Nanobody variants against Streptococcus alanine--tRNA ligase

The target was alanine--tRNA ligase from Streptococcus, possibly a single domain of it.

Target sequence: MKEKAAAAAAGDVFKNVQEANGHRYIASQVSVSDAGALRTFADNWKQKDYSDVLVLVAAIGDKVNVLVASKTKDVHAGNVIKELAPIVDGRGGGKPDMAMAGGSNQAKIQELLDAVAGKL

Starting nanobody sequence: QLQLVESGGGLVQAGGSMRLSCAASGSQLETEDGWHRQAPGKQRELVAAIDDDGTYYDDSVKGRFTISRDNTKNTVYLQMNSLKVEDTAVYYCARPDYRDGATLYWGQGTQVTVSS

The predicted pose of the binder on its target:
Amino acid sequence: MKEKAAAAAAGDVFKNVQEANGHRYIASQVSVSDAGALRTFADNWKQKDYSDVLVLVAAIGDKVNVLVASKTKDVHAGNVIKELAPIVDGRGGGKPDMAMAGGSNQAKIQELLDAVAGKL
Amino acid sequence: QLQLVESGGGLVQAGGSMRLSCAASGSQLETEDGWHRQAPGKQRELVAAIDDDGTYYDDSVKGRFTISRDNTKNTVYLQMNSLKVEDTAVYYCARPDYRDGATLYWGQGTQVTVSS
Repeated sequence: MKEKAAAAAAGDVFKNVQEANGHRYIASQVSVSDAGALRTFADNWKQKDYSDVLVLVAAIGDKVNVLVASKTKDVHAGNVIKELAPIVDGRGGGKPDMAMAGGSNQAKIQELLDAVAGKL
Repeated sequence: QLQLVESGGGLVQAGGSMRLSCAASGSQLETEDGWHRQAPGKQRELVAAIDDDGTYYDDSVKGRFTISRDNTKNTVYLQMNSLKVEDTAVYYCARPDYRDGATLYWGQGTQVTVSS
């Protein structure tokens, strides 16, 4: 049951591909119970050519977790995280291909998702 | 496991100064330290942060607050000058834990009360 629900959720997450500054991207809130699940979504995303960039946000308890992954040298995931994290009163970092952030402002998750296009 | 303990809060008159300290144990590797505050009825907000690349300050405290750290003591400080009544809040230090997806962790907080 958990594997089946996770597989269905992953399919829905990767359906809405958007485009900004010449890059295809996915920016979505996902429902997960721990931050490690975001990395699992990123691993699944890497298996096919869904998009150039992935941005995932999760509300877990009273906190926020953000993951950014990039398959293109033109978008540095760590830099995108540094620009997005303050929106949720958070901080983070990482490498050019993947970065993560933690924050506290769950009320600003949609604002973070809306800001992705401007940070690519 | 990461433990964060804030200290140095209390009552101070407007225009005064106060220095907060945050002692951390259980991690010496990542040095992304931050101070957040939560006034009554408001969301907890980022006030200042420091890492190897530099510092960040919220516009409301820029020029008045200074974040610093002492890596030999695994301690981060917030020097608060020219305090205003609006700075009254519980202050928390926080670090992302990259082993846990960069989730922010903070301690119990220390109360800062600025009286007019």

All structures and binding outcomes here were predicted by computation, and none was measured.

The first design, p.Pro96Gln in the binder's CDR3 (numbered sequentially along each chain), was compared with the starting nanobody, and its predicted binding was better. Pro96 had only grazed target Arg91, whereas Gln96 lay against that residue and hydrogen-bonded to its backbone. The pose also shifted: binder Glu30 and Glu32 formed salt bridges with target Lys95 and Arg91, respectively, while binder Leu46 left target Asp89 and binder Ala49 loosened from Arg91. The gain may have come from both the new bond and the repositioning. This variant became the working design.

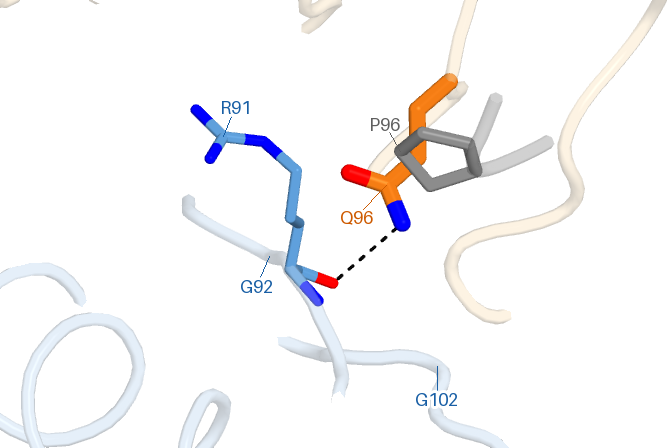
The p.Pro96Gln replacement, with the old side chain in gray, the new one in orange, and target Arg91, Gly92 and Gly102 in blue. Dashes in these pictures mark polar contacts in a single prediction; the description keeps to bonds found in a majority of the models.

With the working design as the baseline, p.Ala49Gln in CDR2 sharply lowered predicted affinity. Ala49 had made marginal contact with target Arg91, and with glutamine the binder could not be placed reliably. There may have been too little room for the longer side chain.

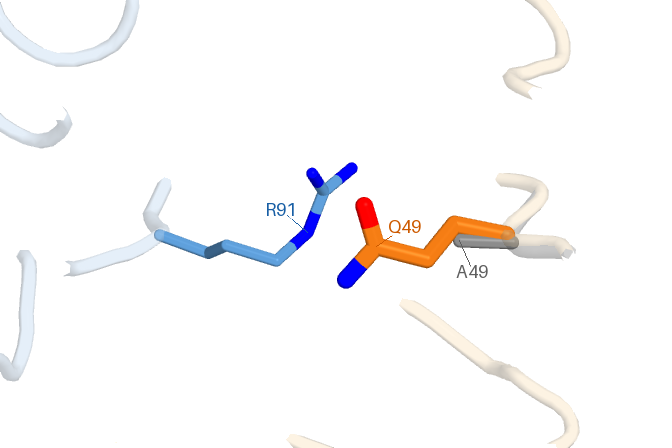
The p.Ala49Gln variant laid onto the earlier design's pose, beside target Arg91.

In CDR1, p.Leu29Asp rendered the nanobody a stronger predicted binder. Leu29 had no consistent partner on the target, but Asp29 formed a salt bridge with target Lys95. A carboxylate probably suited the surroundings of this positive charge better than a hydrophobic group did. The replacement was carried forward.

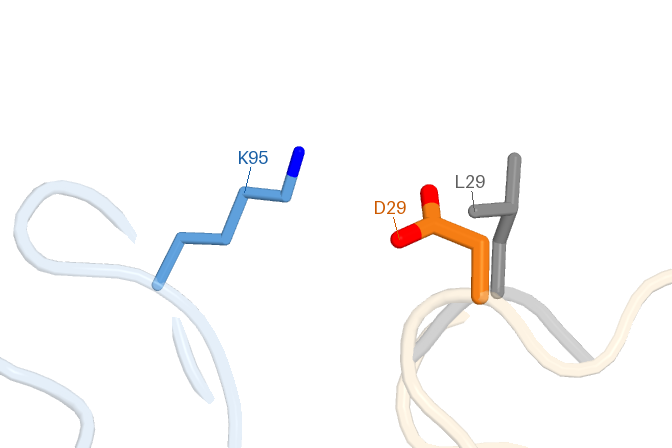
The p.Leu29Asp replacement, shown with target Lys95.

The CDR3 variant p.Arg99Ser was assessed against the working design, and its modelled binding was worse. Arg99 had hydrogen-bonded through its backbone to target Arg39, which Ser99 scarcely reached. Serine has the same backbone groups, so the arginine side chain may have helped indirectly by positioning the loop. Arg99 was retained.

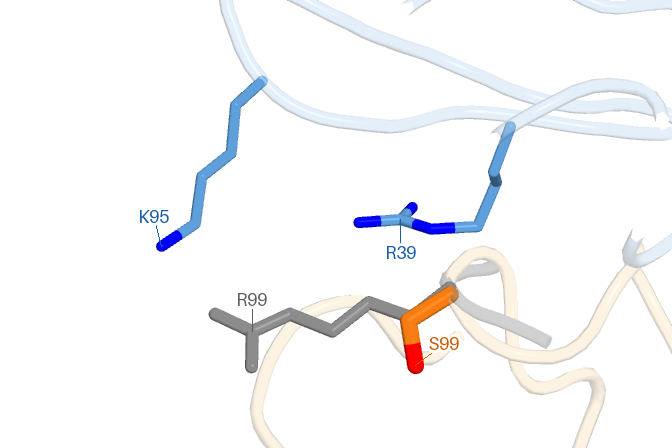
The p.Arg99Ser replacement, with target Arg39 and Lys95.

Relative to the working design, p.Asp53Tyr in CDR2 greatly reduced computed affinity. Asp53 had rested against target Lys82, while Tyr53 instead hydrogen-bonded to the backbone of target Gly94. That bond apparently did not make up for adding bulk and removing a negative charge near the lysine.

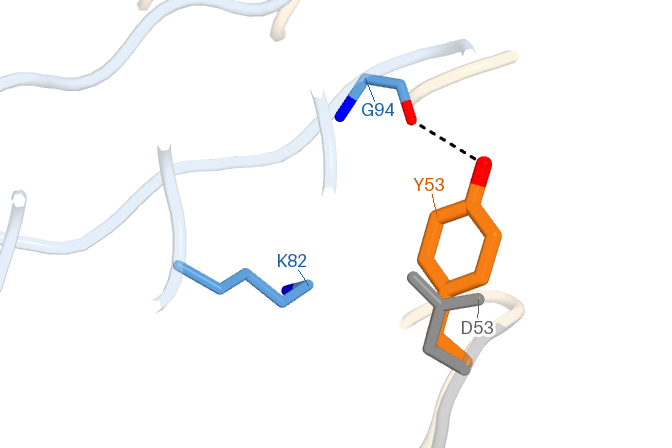
The p.Asp53Tyr replacement, with target Lys82 and Gly94.

In CDR3, p.Tyr98Leu made the binder much less potent in predicted binding. Tyr98 had lain across target Gly92 and Gly93, and the leucine variant yielded no trustworthy pose. Glycines leave a strand's backbone accessible to a flat ring, and branched leucine was probably a poor match for that surface.

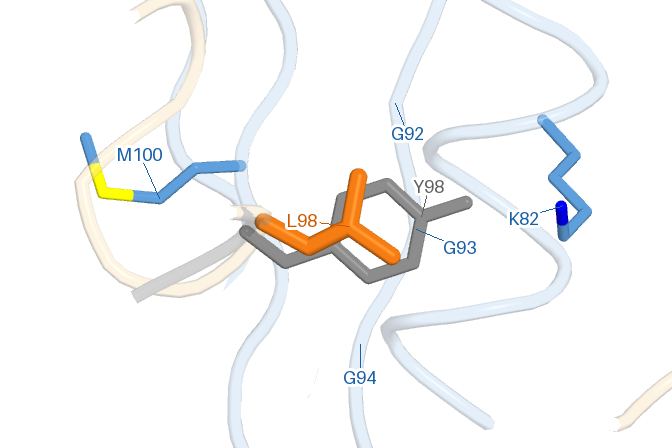
The p.Tyr98Leu variant laid onto the earlier design's pose, with target Lys82, Gly92 to Gly94 and Met100.

Another design at that position, p.Tyr98Asn, was set against the working design and was predicted to bind far worse. The tyrosine's contacts with target Gly92 and Gly93 gave way to an uncertain placement of the binder. Asparagine's amide is planar, but it was probably too small and polar to stand in for a ring.

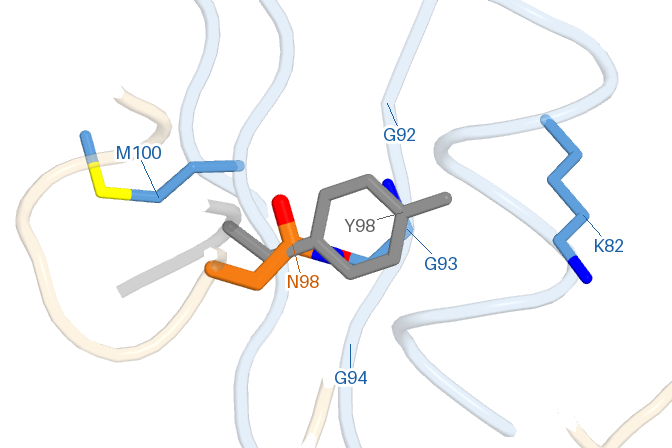
The p.Tyr98Asn replacement, with target Lys82, Gly92 to Gly94 and Met100.

Taking the working design as the reference, p.Gln96Tyr lowered expected affinity by a wide margin. Gln96 had hydrogen-bonded to the backbone of target Arg91, and no dependable complex emerged with tyrosine. The rigid ring may have been unable to fit where the flexible amide reached the strand. Gln96 stayed.

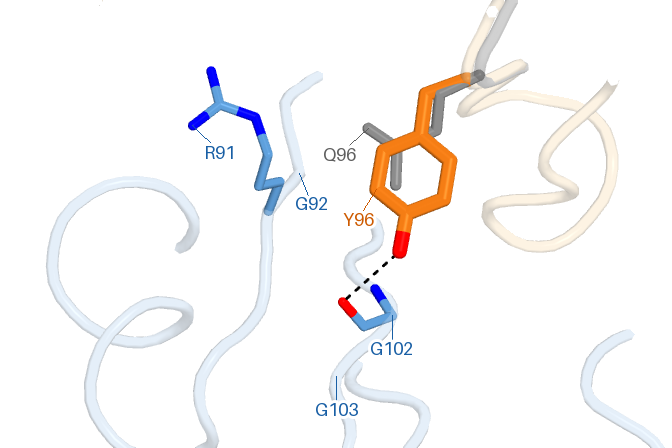
The p.Gln96Tyr replacement, with target Arg91, Gly92, Gly102 and Gly103.

The p.Tyr98Trp replacement rendered the binder more potent in modelled binding. Trp98 kept the contacts with target Gly92 and Gly93 and extended them to Gly94, suggesting that the larger indole covered more of the exposed backbone. Elsewhere, binder Ala102 gained contact with target Met100, and binder Asp53 lost contact with target Lys82. Trp98 joined the working design.

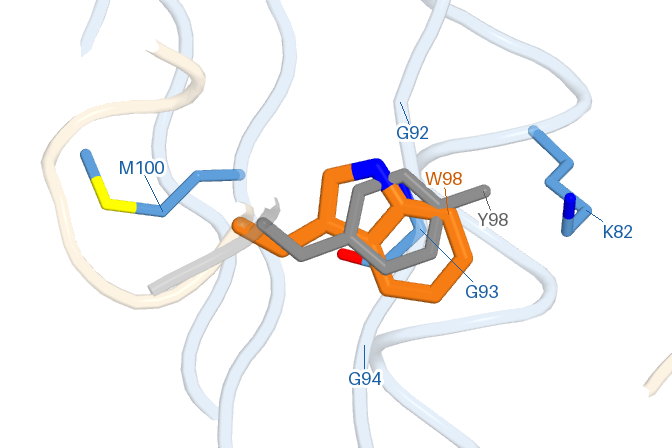
The p.Tyr98Trp replacement, with target Lys82, Gly92 to Gly94 and Met100.

The p.Trp98Phe variant was compared with this updated working design, and its predicted binding was worse. Phe98 still covered target Gly92 and Gly93 but fell short of Gly94. An aromatic ring seemed sufficient to hold the pose, with tryptophan's extra area the likely source of its advantage.

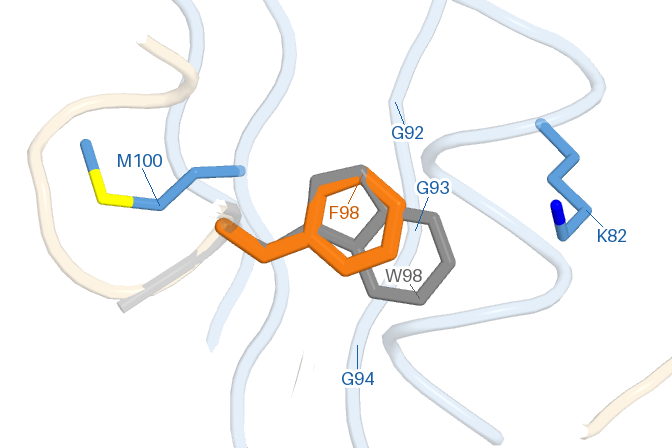
The p.Trp98Phe replacement, with target Lys82, Gly92 to Gly94 and Met100.

Against the same baseline, p.Ala102Phe in CDR3 cut predicted affinity steeply. Binder Ala102 had nestled against target Met100 and Ala101, whereas the phenylalanine variant had no well-defined binding mode. A site that suited a methyl group probably could not accommodate a benzyl group.

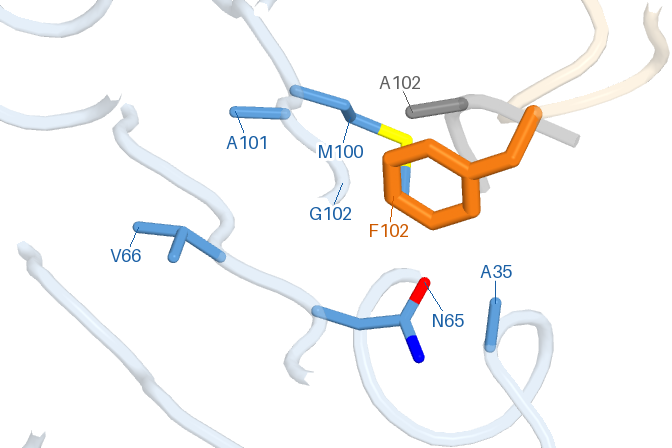
The p.Ala102Phe replacement, with target Ala35, Asn65, Val66 and Met100 to Gly102.

The neighboring replacement p.Gly101Lys left the nanobody a much weaker predicted binder. The backbone of binder Gly101 had hydrogen-bonded to target Asn65, and with lysine the complex could not be modelled convincingly. That close approach may have required the absence of a side chain, or a backbone conformation that glycine adopts most easily.

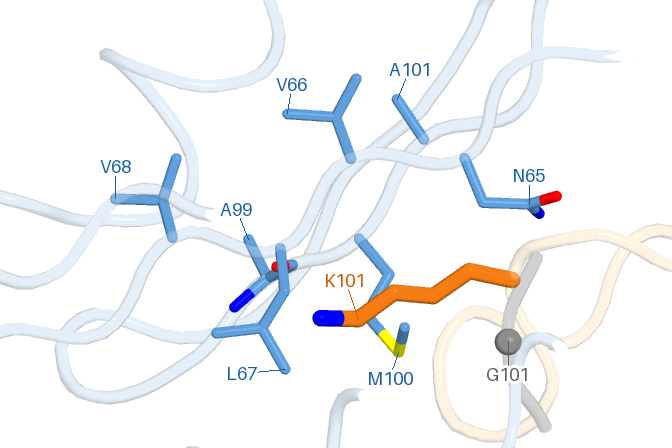
The p.Gly101Lys variant laid onto the earlier design's pose, with target Asn65 to Val68 and Ala99 to Ala101.

The CDR1 variant p.Glu30Asp was weighed against the working design, and its computed binding was far worse. Glu30 had leaned on target Lys95, while the aspartate variant found no reliable pose. The charge was unchanged, so the reach provided by one extra methylene may have been what mattered.

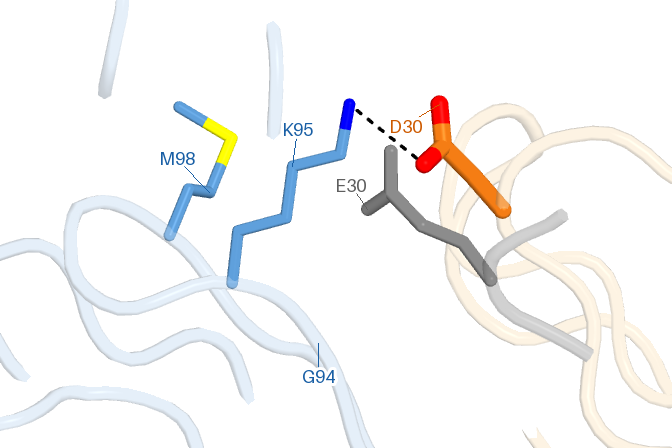
The p.Glu30Asp replacement, with target Gly94, Lys95 and Met98.

With the working design as the baseline, p.Trp98Ser greatly lowered modelled affinity. Trp98 had spanned target Gly92 to Gly94, and serine left the binder's position unresolved. As with leucine and asparagine, the likely cause was the lack of a broad aromatic face.

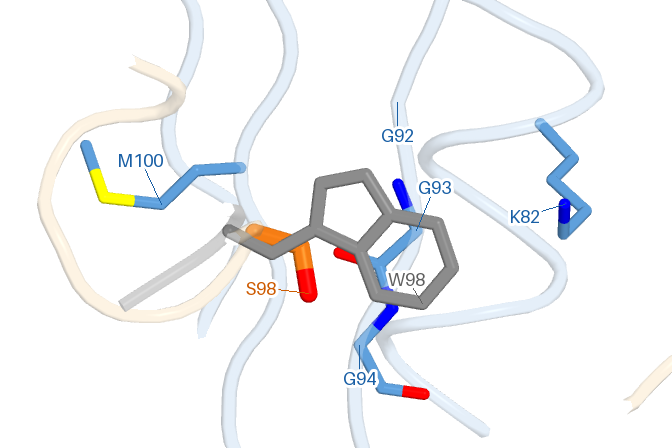
The p.Trp98Ser variant laid onto the earlier design's pose, with target Lys82, Gly92 to Gly94 and Met100.

In CDR2, p.Tyr56Met rendered predicted binding much weaker. Both residues only brushed target Arg91, so their own contacts did not explain the result. Elsewhere, binder Gln96 lost its bond to the Arg91 backbone, binder Trp98 gained contact with Arg91 but left target Gly94, and binder Ala102 parted from target Met100. Tyr56 may therefore have supported the seating of CDR3 indirectly.

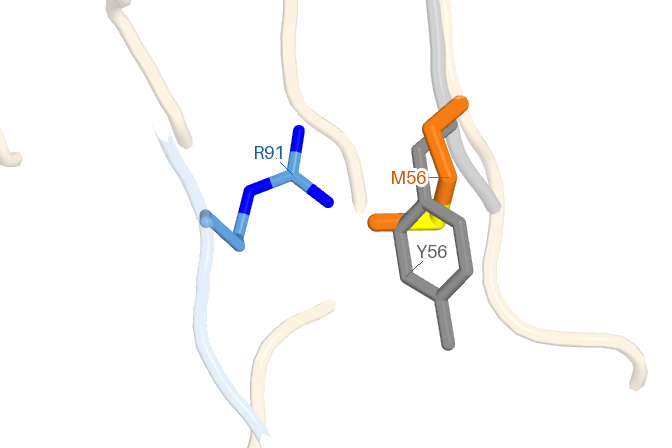
The p.Tyr56Met replacement, beside target Arg91.

The p.Gly101Ile variant was judged against the working design, and its predicted binding was far worse. Binder Ile101 pressed against target Met100 and Ala101, in place of glycine's backbone bond to target Asn65. The contacts of binder Gln96, Trp98 and Ala102 changed just as they had with p.Tyr56Met. The added bulk seemed to displace the loop, costing more than the new hydrophobic contacts returned. Gly101 was kept.

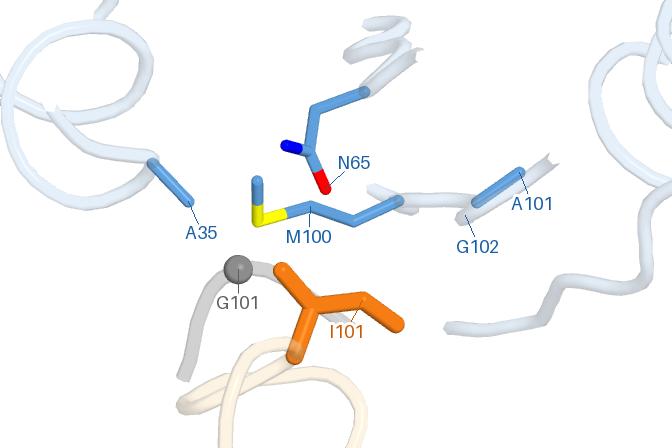
The p.Gly101Ile replacement, with target Ala35, Asn65 and Met100 to Gly102.

The best design overall combined p.Leu29Asp, p.Pro96Gln and p.Tyr98Trp. It was predicted to bind far better than the starting nanobody, and its interface was modelled with moderate confidence.

Final sequence: QLQLVESGGGLVQAGGSMRLSCAASGSQDETEDGWHRQAPGKQRELVAAIDDDGTYYDDSVKGRFTISRDNTKNTVYLQMNSLKVEDTAVYYCARQDWRDGATLYWGQGTQVTVSS

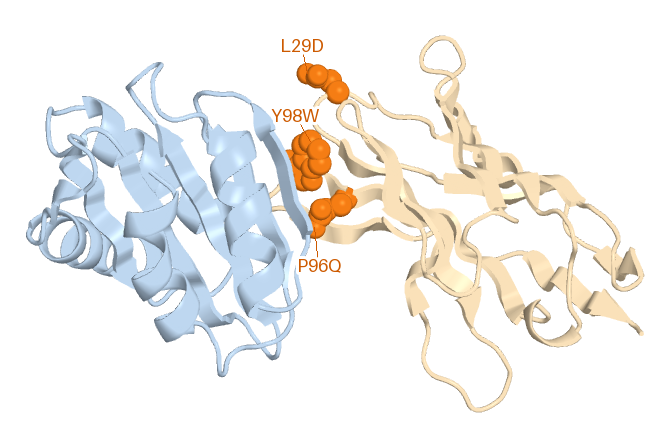
The whole final complex, with the target in pale blue, the binder in pale orange and the side chains that differ from the start as orange spheres.

Taken together, the predictions favored a CDR3 fitted closely to the target's strands. Binder position 98 needed an aromatic face over target Gly92 to Gly94, where tryptophan ranked above tyrosine and phenylalanine. At binder position 96, glutamine bonded to the backbone of target Arg91 and outranked proline and tyrosine. Small residues were preferred further along the loop, with binder Gly101 at target Asn65 and binder Ala102 against target Met100 and Ala101. Binder Arg99, whose backbone bonded to target Arg39, fared better than serine.

Around that loop, the models favored acidic binder residues facing basic target residues: Glu30 at Lys95, Glu32 at Arg91 and Asp51 at Lys82, although the latter two pairs were never varied. Binder Asp29 was also preferred, though its salt bridge to target Lys95 was not among the final model's contacts. The predictions argued against nonaromatic residues at binder position 98, added bulk at 49, 53, 101 or 102, a shorter acid at 30 and methionine at 56. Binder Ala49 and Tyr56 hardly met the target, yet replacing either carried a large predicted cost, so sparse contact did not mean that a position was free to change.